Interface mutations in a minibinder against ribosomal protein uL24

The target is large ribosomal subunit protein uL24 from Pseudomonadota.

Target sequence: MRKIIKGDTVVVISGSAKGRRGEVLAVLDGKKVLVQGVNVCKKHMKPNPAKNEMGGIISKEMPIDISNVALFCERDGRSYPVGFVFSEGKKKRVFKIAGERLPV

Starting binder sequence: GKVTVTVTDNRKKDPNLLSVTIEFEDEDLSDDEVIQPTYDILMALAKQYGVPRFRVRLRGDVFLMVLDGGKLYVDQLPPSQQ

Co-folded model of the target and the binder:
Amino acid sequence: MRKIIKGDTVVVISGSAKGRRGEVLAVLDGKKVLVQGVNVCKKHMKPNPAKNEMGGIISKEMPIDISNVALFCERDGRSYPVGFVFSEGKKKRVFKIAGERLPV
Amino acid sequence: GKVTVTVTDNRKKDPNLLSVTIEFEDEDLSDDEVIQPTYDILMALAKQYGVPRFRVRLRGDVFLMVLDGGKLYVDQLPPSQQ
């Protein structure tokens, strides 16, 4: 069962970027994630007219370990562990909050 | 596919918890393919044993699963709690 997917808002919970928040751009092999604005490196890009690429220096997010991020709950302004609920033939992710299961 | 269900009754320690091992013959089933049969099994066990909470071993992972209001709430337990 997948706890973090593309499009989620996550917060970094460990490492040098702890506290940074961003949108998941991609999940790689279920072990790494690309998070907007996190672990950004600069890359020199050559022009490629066939692909309409102008070249220059671009910033690109590099993978981080998925264990270093947690799903961010915008209602409460913090992260919670993720669980699942199965109902009516459908599986949904929920935030595990004390006494409550809030849909993601 | 054949499904094998093994029940361990630990209600002496927790009167509302039943330990269950569920084994699917087809090892290539996705998570989405196993959840409905698991739900059906746990609904039947809840009726038979009168308990809403299950410690479920499924394909090498252990979960706490709770039936409430026709919904199945699923929490995967970390290896330290298995």
């Amino acid at each position: 069962m997948r706890k973090i997917i593309k499009g989620d808002t996550v917060v970094v919970i460990s490492g040098s970027a702890k506290g940074r928040r961003g949108e998941v751009l991609a999940v790689l092999d279920g072990k790494k994630v690309l998070v907007q604005g996190v672990n950004v490196c600069k890359k020199h890009m050559k022009p490629n007219p066939a692909k309409n690429e102008m070249g220059g220096i671009i910033s690109k997010e590099m993978p981080i370990d998925i264990s270093n991020v947690a799903l961010f709950c915008e209602r409460d302004g913090r992260s919670y562990p993720v669980g699942f609920v199965f109902s009516e033939g459908k599986k949904k992710r929920v935030f595990k909050i004390a006494g409550e299961r809030l849909p993601v | 596919g054949k499904v094998t269900v093994t029940v361990t009754d630990n209600r002496k320690k927790d009167p509302n918890l039943l330990s269950v091992t569920i084994e699917f013959e087809d090892e290539d089933l996705s998570d989405d393919e196993v959840i409905q049969p698991t739900y059906d099994i746990l609904m039947a066990l809840a009726k038979q044993y009168g308990v809403p909470r299950f410690r479920v071993r499924l394909r090498g992972d252990v979960f706490l699963m709770v039936l409430d209001g026709g919904k199945l709430y699923v929490d995967q337990l970390p290896p330290s709690q298995q």

All structures and outcomes described here are computed predictions about the interface, not measurements.

1. The first design mutates binder leucine 72 to tyrosine in strand 5, where Leu72 makes a backbone hydrogen bond with target Phe86. It ranks far worse than the starting design, which remains the incumbent. No reliable binding pose emerges, perhaps because the larger ring disturbs the pairing of the two strands.

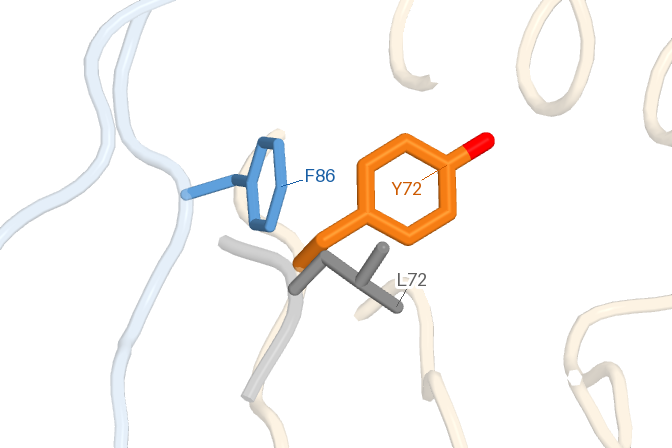
Binder leucine 72 (gray) to tyrosine (orange), with target Phe86 (blue). Dashes in these pictures mark polar contacts in a single prediction; the description keeps to bonds found in a majority of the models.

2. In binder helix 1, the mutation is aspartate 31 to tyrosine. Asp31 hydrogen-bonds to the backbone of target Met1. The change is predicted to be very harmful. The binder can no longer be placed with confidence, suggesting that a small acidic group suits this site better than an aromatic ring.

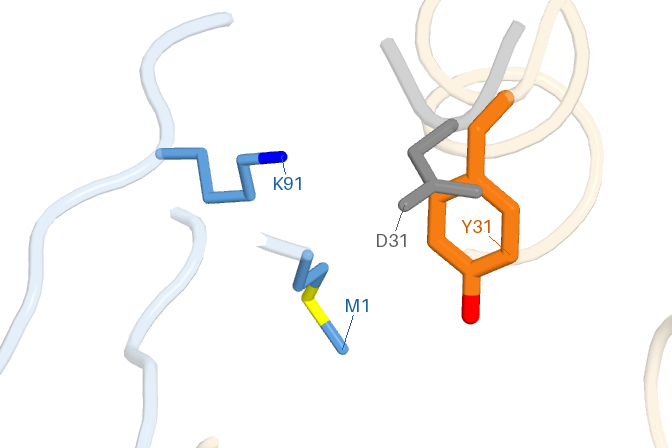
Aspartate 31 to tyrosine, overlaid on the incumbent's pose, with target Met1 and Lys91.

3. This design mutates valine 74 to isoleucine in binder strand 5, whose backbone pairs here with target Phe84. It ranks better and becomes the incumbent. Ile74 keeps the hydrogen bond and reaches target Met1, while binder Ile35 gains contact with target Lys91. The extra carbon probably improves packing while preserving the branched shape that favors a strand.

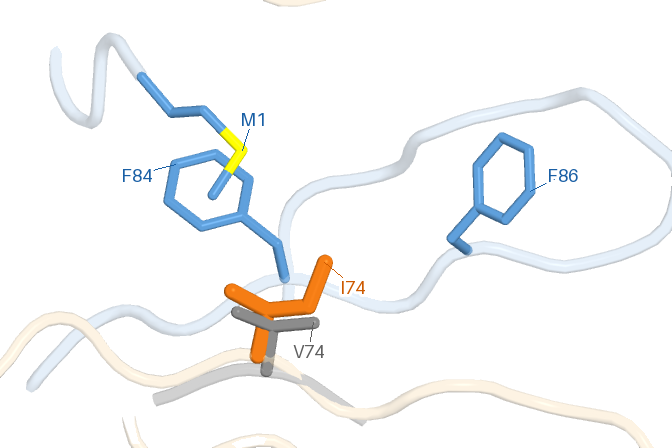
Valine 74 to isoleucine, with target Met1, Phe84 and Phe86.

4. Isoleucine 35 to leucine alters a binder helix 1 residue lying against target Phe86 and Lys91. The mutation is predicted to stabilize the complex and joins Ile74 in the incumbent. Leu35 keeps both contacts, but its neighbors rearrange. Binder Asp31 trades its hydrogen bond to target Met1 for packing and a salt bridge with target Lys91. Binder Asp32 gives up its salt bridge to that lysine and bonds to its backbone, and binder Ile74 loses contact with target Met1. Leucine's shape and preference for helices may seat this segment better.

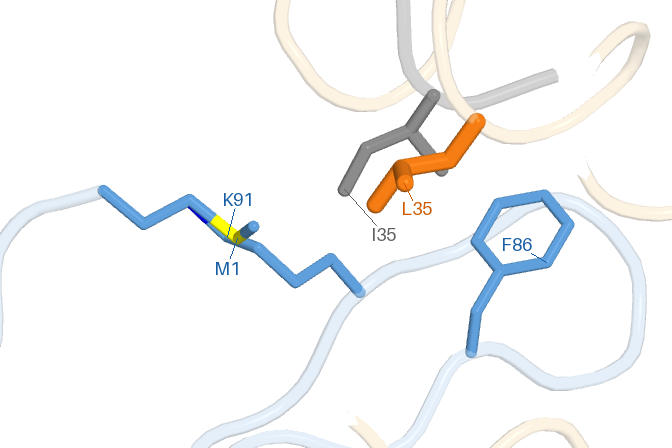
Isoleucine 35 to leucine, with target Met1, Phe86 and Lys91.

5. Leucine 72 to alanine shortens the binder residue whose backbone bonds to target Phe86. The design ranks far worse, with no dependable pose. Since alanine and tyrosine can both make the same backbone bond, a medium-sized aliphatic side chain may be needed to hold the strand in position.

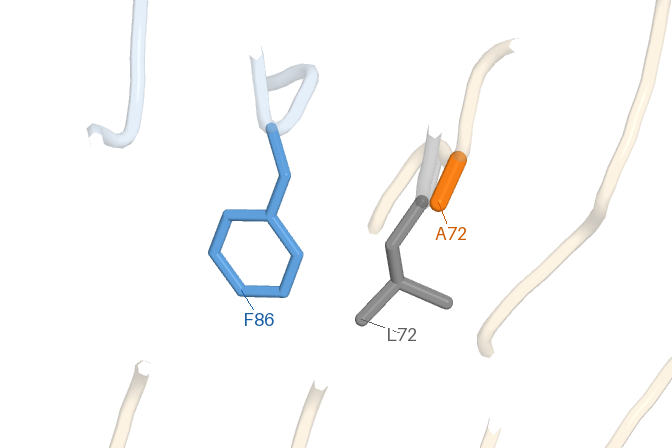
Leucine 72 to alanine, with target Phe86.

6. In binder strand 5, aspartate 75 to proline replaces a residue that rests on target Lys96 and forms salt bridges with it and target Arg101. The mutation is predicted to destabilize the complex severely, and the binding mode becomes uncertain. Proline removes the charge and constrains the backbone, and either could be responsible.

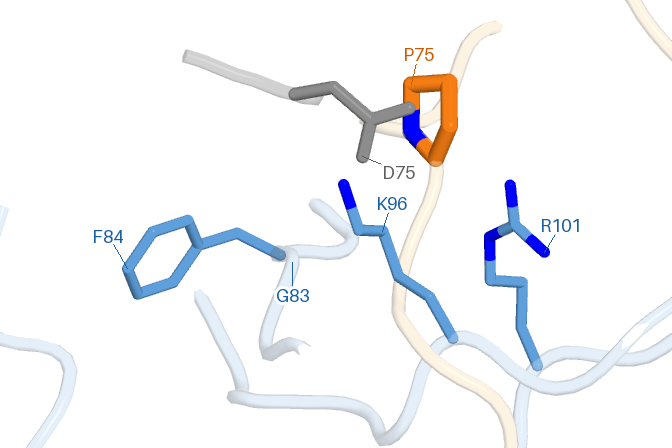
Aspartate 75 to proline, overlaid on the incumbent's pose, with target Gly83, Phe84, Lys96 and Arg101.

7. Phenylalanine 63 to glutamine replaces a ring in binder strand 4 that touches target Met1. This design ranks far worse than the incumbent and yields no trustworthy pose. A polar amide is probably a poor partner for methionine, and losing the ring may also loosen the binder's own packing.

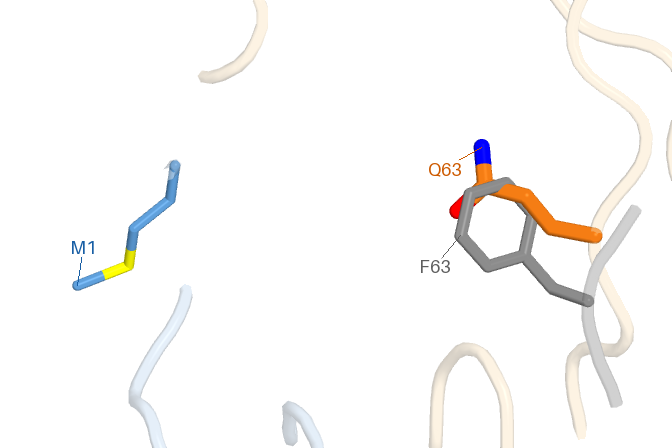
Phenylalanine 63 to glutamine, with target Met1.

8. Leucine 35 to methionine changes the binder's helical contact with target Phe86 and Lys91. The effect is predicted to be harmful. Met35 retains only the Phe86 contact. Around target Lys91, binder Asp31 loses its packing and salt bridge, and binder Asp32 reverts from the backbone bond to a salt bridge. A flexible, unbranched chain seems less able to support the arrangement seen with leucine.

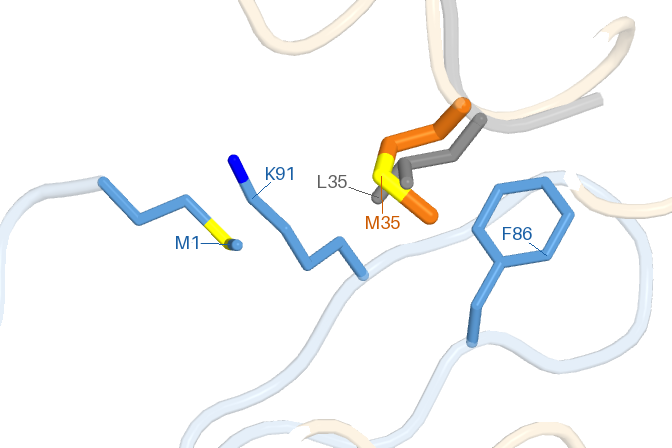
Leucine 35 to methionine, with target Met1, Phe86 and Lys91.

9. Aspartate 31 to tyrosine is now made in the current incumbent, where binder Asp31 touches target Met1 and Lys91 and pairs with the lysine's charge. The design ranks worse, a smaller penalty than in design 2. Tyr31 contacts only Met1, and binder Asp32 exchanges its bond to the Lys91 backbone for a salt bridge. That replacement bridge apparently does not make up for the missing aspartate.

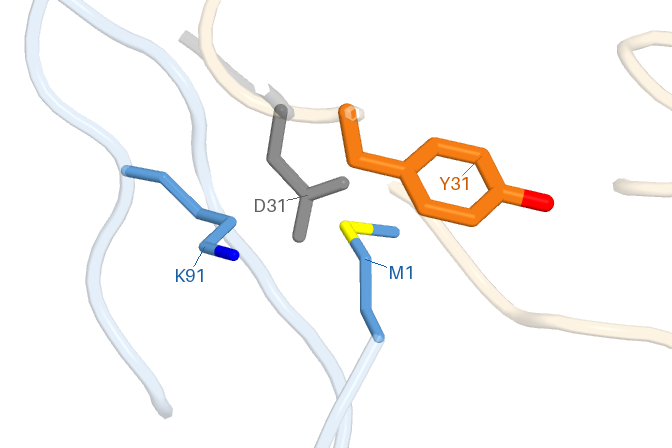
Aspartate 31 to tyrosine, with target Met1 and Lys91.

10. Aspartate 75 to glutamine puts a neutral amide where the binder forms salt bridges with target Lys96 and Arg101. It is predicted to be very harmful, and no pose is well supported. Glutamine lacks proline's backbone constraint, so loss of negative charge is the simplest explanation for both results.

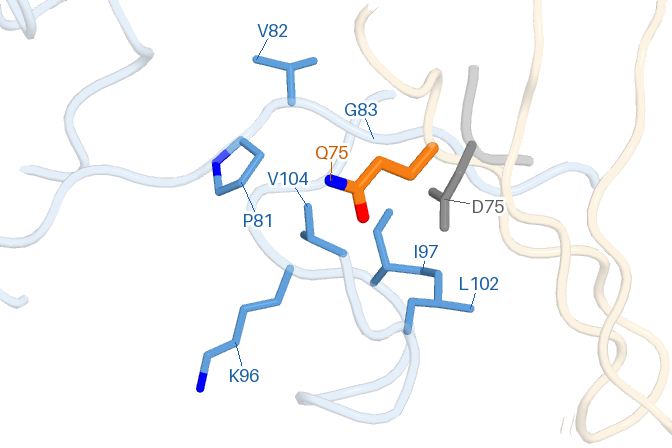
Aspartate 75 to glutamine, with nearby target residues including Gly83, Lys96 and Ile97.

11. The mutation lysine 71 to glutamine falls in binder strand 5, where Lys71 lies against target Val85 and Ser87. The design ranks worse. Gln71 touches the same residues, so the contacts do not explain the difference.

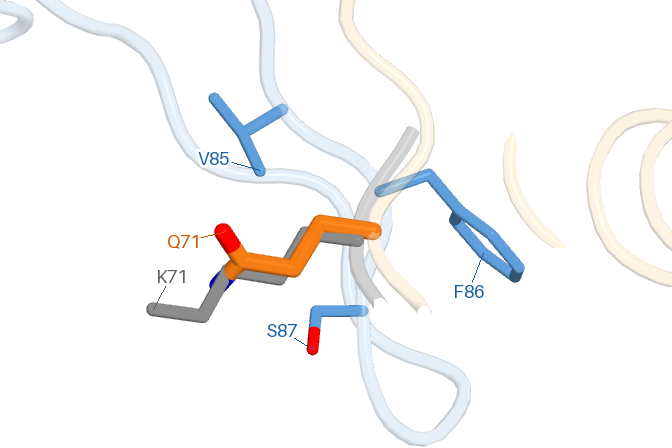
Lysine 71 to glutamine, with target Val85, Phe86 and Ser87.

12. Aspartate 31 to phenylalanine replaces the binder residue that touches target Met1 and forms a salt bridge with target Lys91. It is predicted to destabilize the complex. Phe31 keeps only the Met1 contact, binder Asp32 switches as in design 9, and binder Ile74 loses its packing against target Phe84. The shared penalty points to lost charge or aromatic bulk more than to tyrosine's hydroxyl.

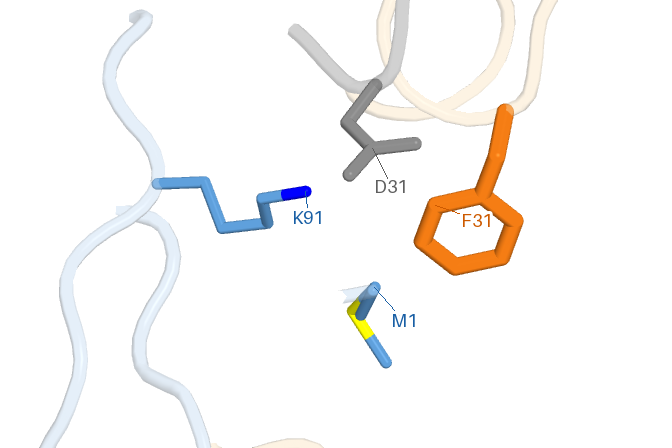
Aspartate 31 to phenylalanine, with target Met1 and Lys91.

13. In binder helix 1, tyrosine 39 to valine shrinks a side chain that rests on target Phe86. The mutation is predicted to be harmless but brings no clear gain, so the incumbent stands. Val39 still reaches Phe86, binder Asp32 now touches it too, and binder Ile74 regains target Met1. A smaller nonpolar group appears sufficient.

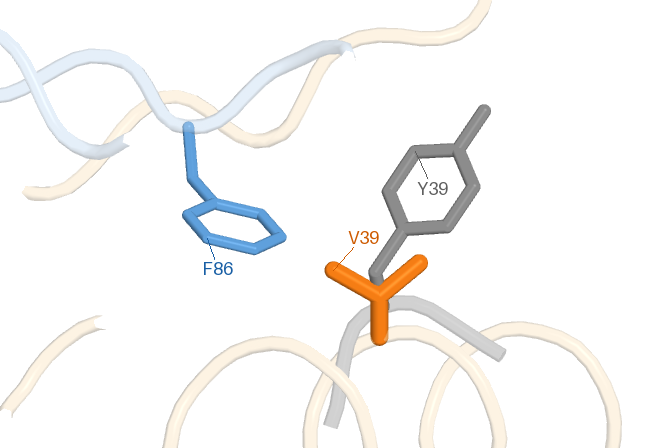
Tyrosine 39 to valine, with target Phe86.

14. Tyrosine 73 to phenylalanine removes the hydroxyl from a binder strand 5 residue lying against target Val85 and Arg101. The design ranks about the same and is not carried forward. Both contacts persist, suggesting that the ring provides them.

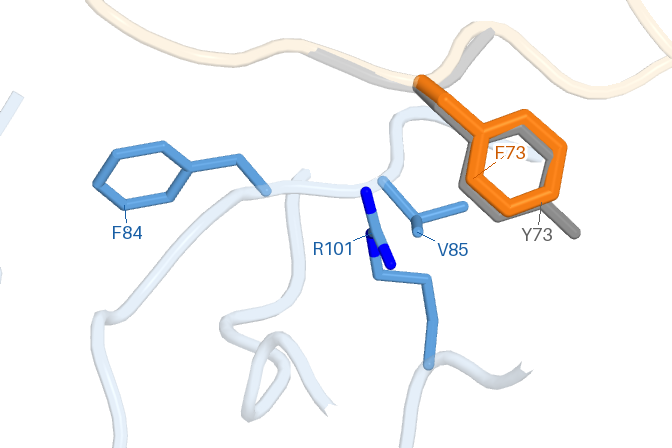
Tyrosine 73 to phenylalanine, with target Phe84, Val85 and Arg101.

15. Aspartate 40 to alanine changes a binder helix 1 residue with no persistent target contact. The ranking is essentially unchanged, and the incumbent keeps Asp40. Ala40 also has no lasting partner, which probably explains the tolerance.

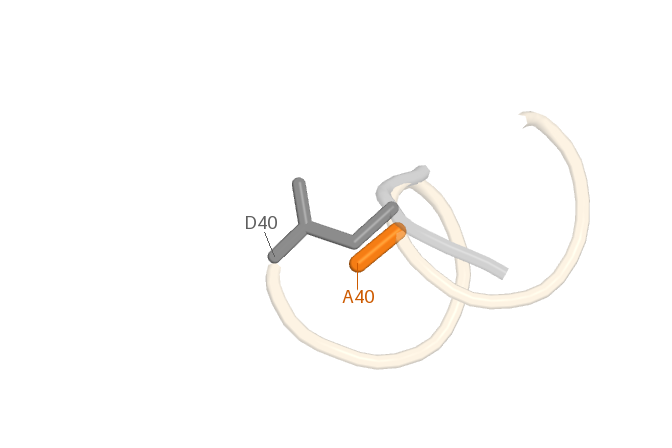
Aspartate 40 to alanine, with no target residue near enough to draw.

16. Isoleucine 74 to methionine alters the binder residue that packs against target Phe84 and bonds to its backbone. The change is predicted to be neutral, and Ile74 stays. Met74 keeps both interactions and also touches target Val85 and Phe86. Its greater flexibility may offset the added packing.

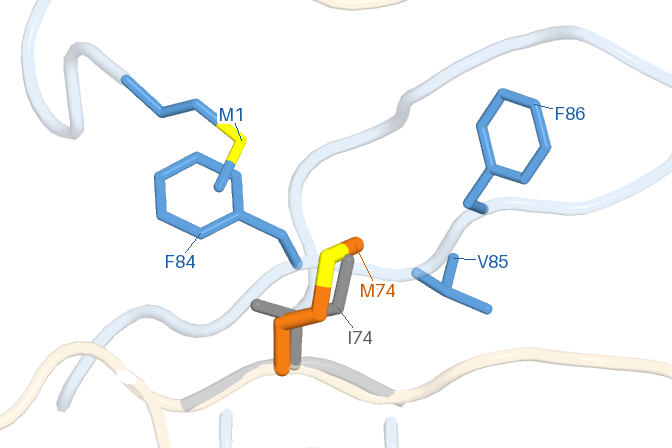
Isoleucine 74 to methionine, with target Met1, Phe84, Val85 and Phe86.

The best design overall is design 4, which combines valine 74 to isoleucine with isoleucine 35 to leucine and ranks far better than the start. Its interface is predicted with confidence.

Final binder sequence: GKVTVTVTDNRKKDPNLLSVTIEFEDEDLSDDEVLQPTYDILMALAKQYGVPRFRVRLRGDVFLMVLDGGKLYIDQLPPSQQ

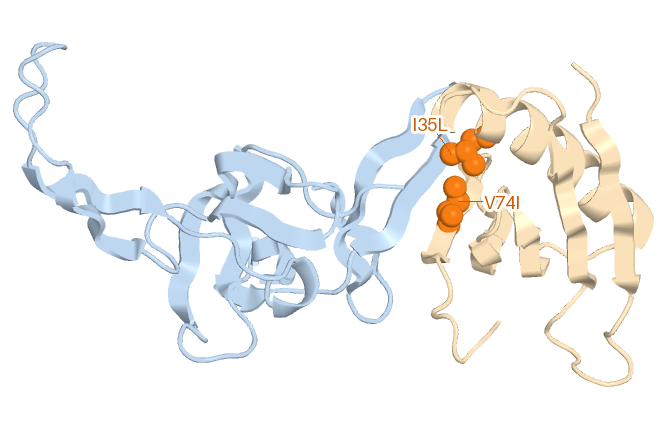
The final complex, with the target in pale blue, the binder in pale orange and the mutated side chains Leu35 and Ile74 as orange spheres.

The predictions favor a binder strand that pairs with target Phe86 and Phe84 through the backbones of positions 72 and 74. Along this strand they prefer lysine to glutamine at 71, leucine at 72, and isoleucine or methionine over valine at 74. Either tyrosine or phenylalanine serves at 73, while 75 favors aspartate facing target Lys96 and Arg101.

In the binder helix, the favored arrangement places Leu35 against target Phe86 and Lys91, with binder Asp31 and Asp32 engaging that lysine's charge and backbone, respectively. Binder Gln36 and Tyr39 also cover target Phe86, and binder Phe63 supplies a nonpolar contact from strand 4 to target Met1. Valine at 39 and alanine at 40 are tolerated.

The predictions argue most strongly against tyrosine or alanine at binder position 72, loss of the charge at 75 and a polar amide at 63. They also disfavor aromatic rings at 31 and methionine at 35.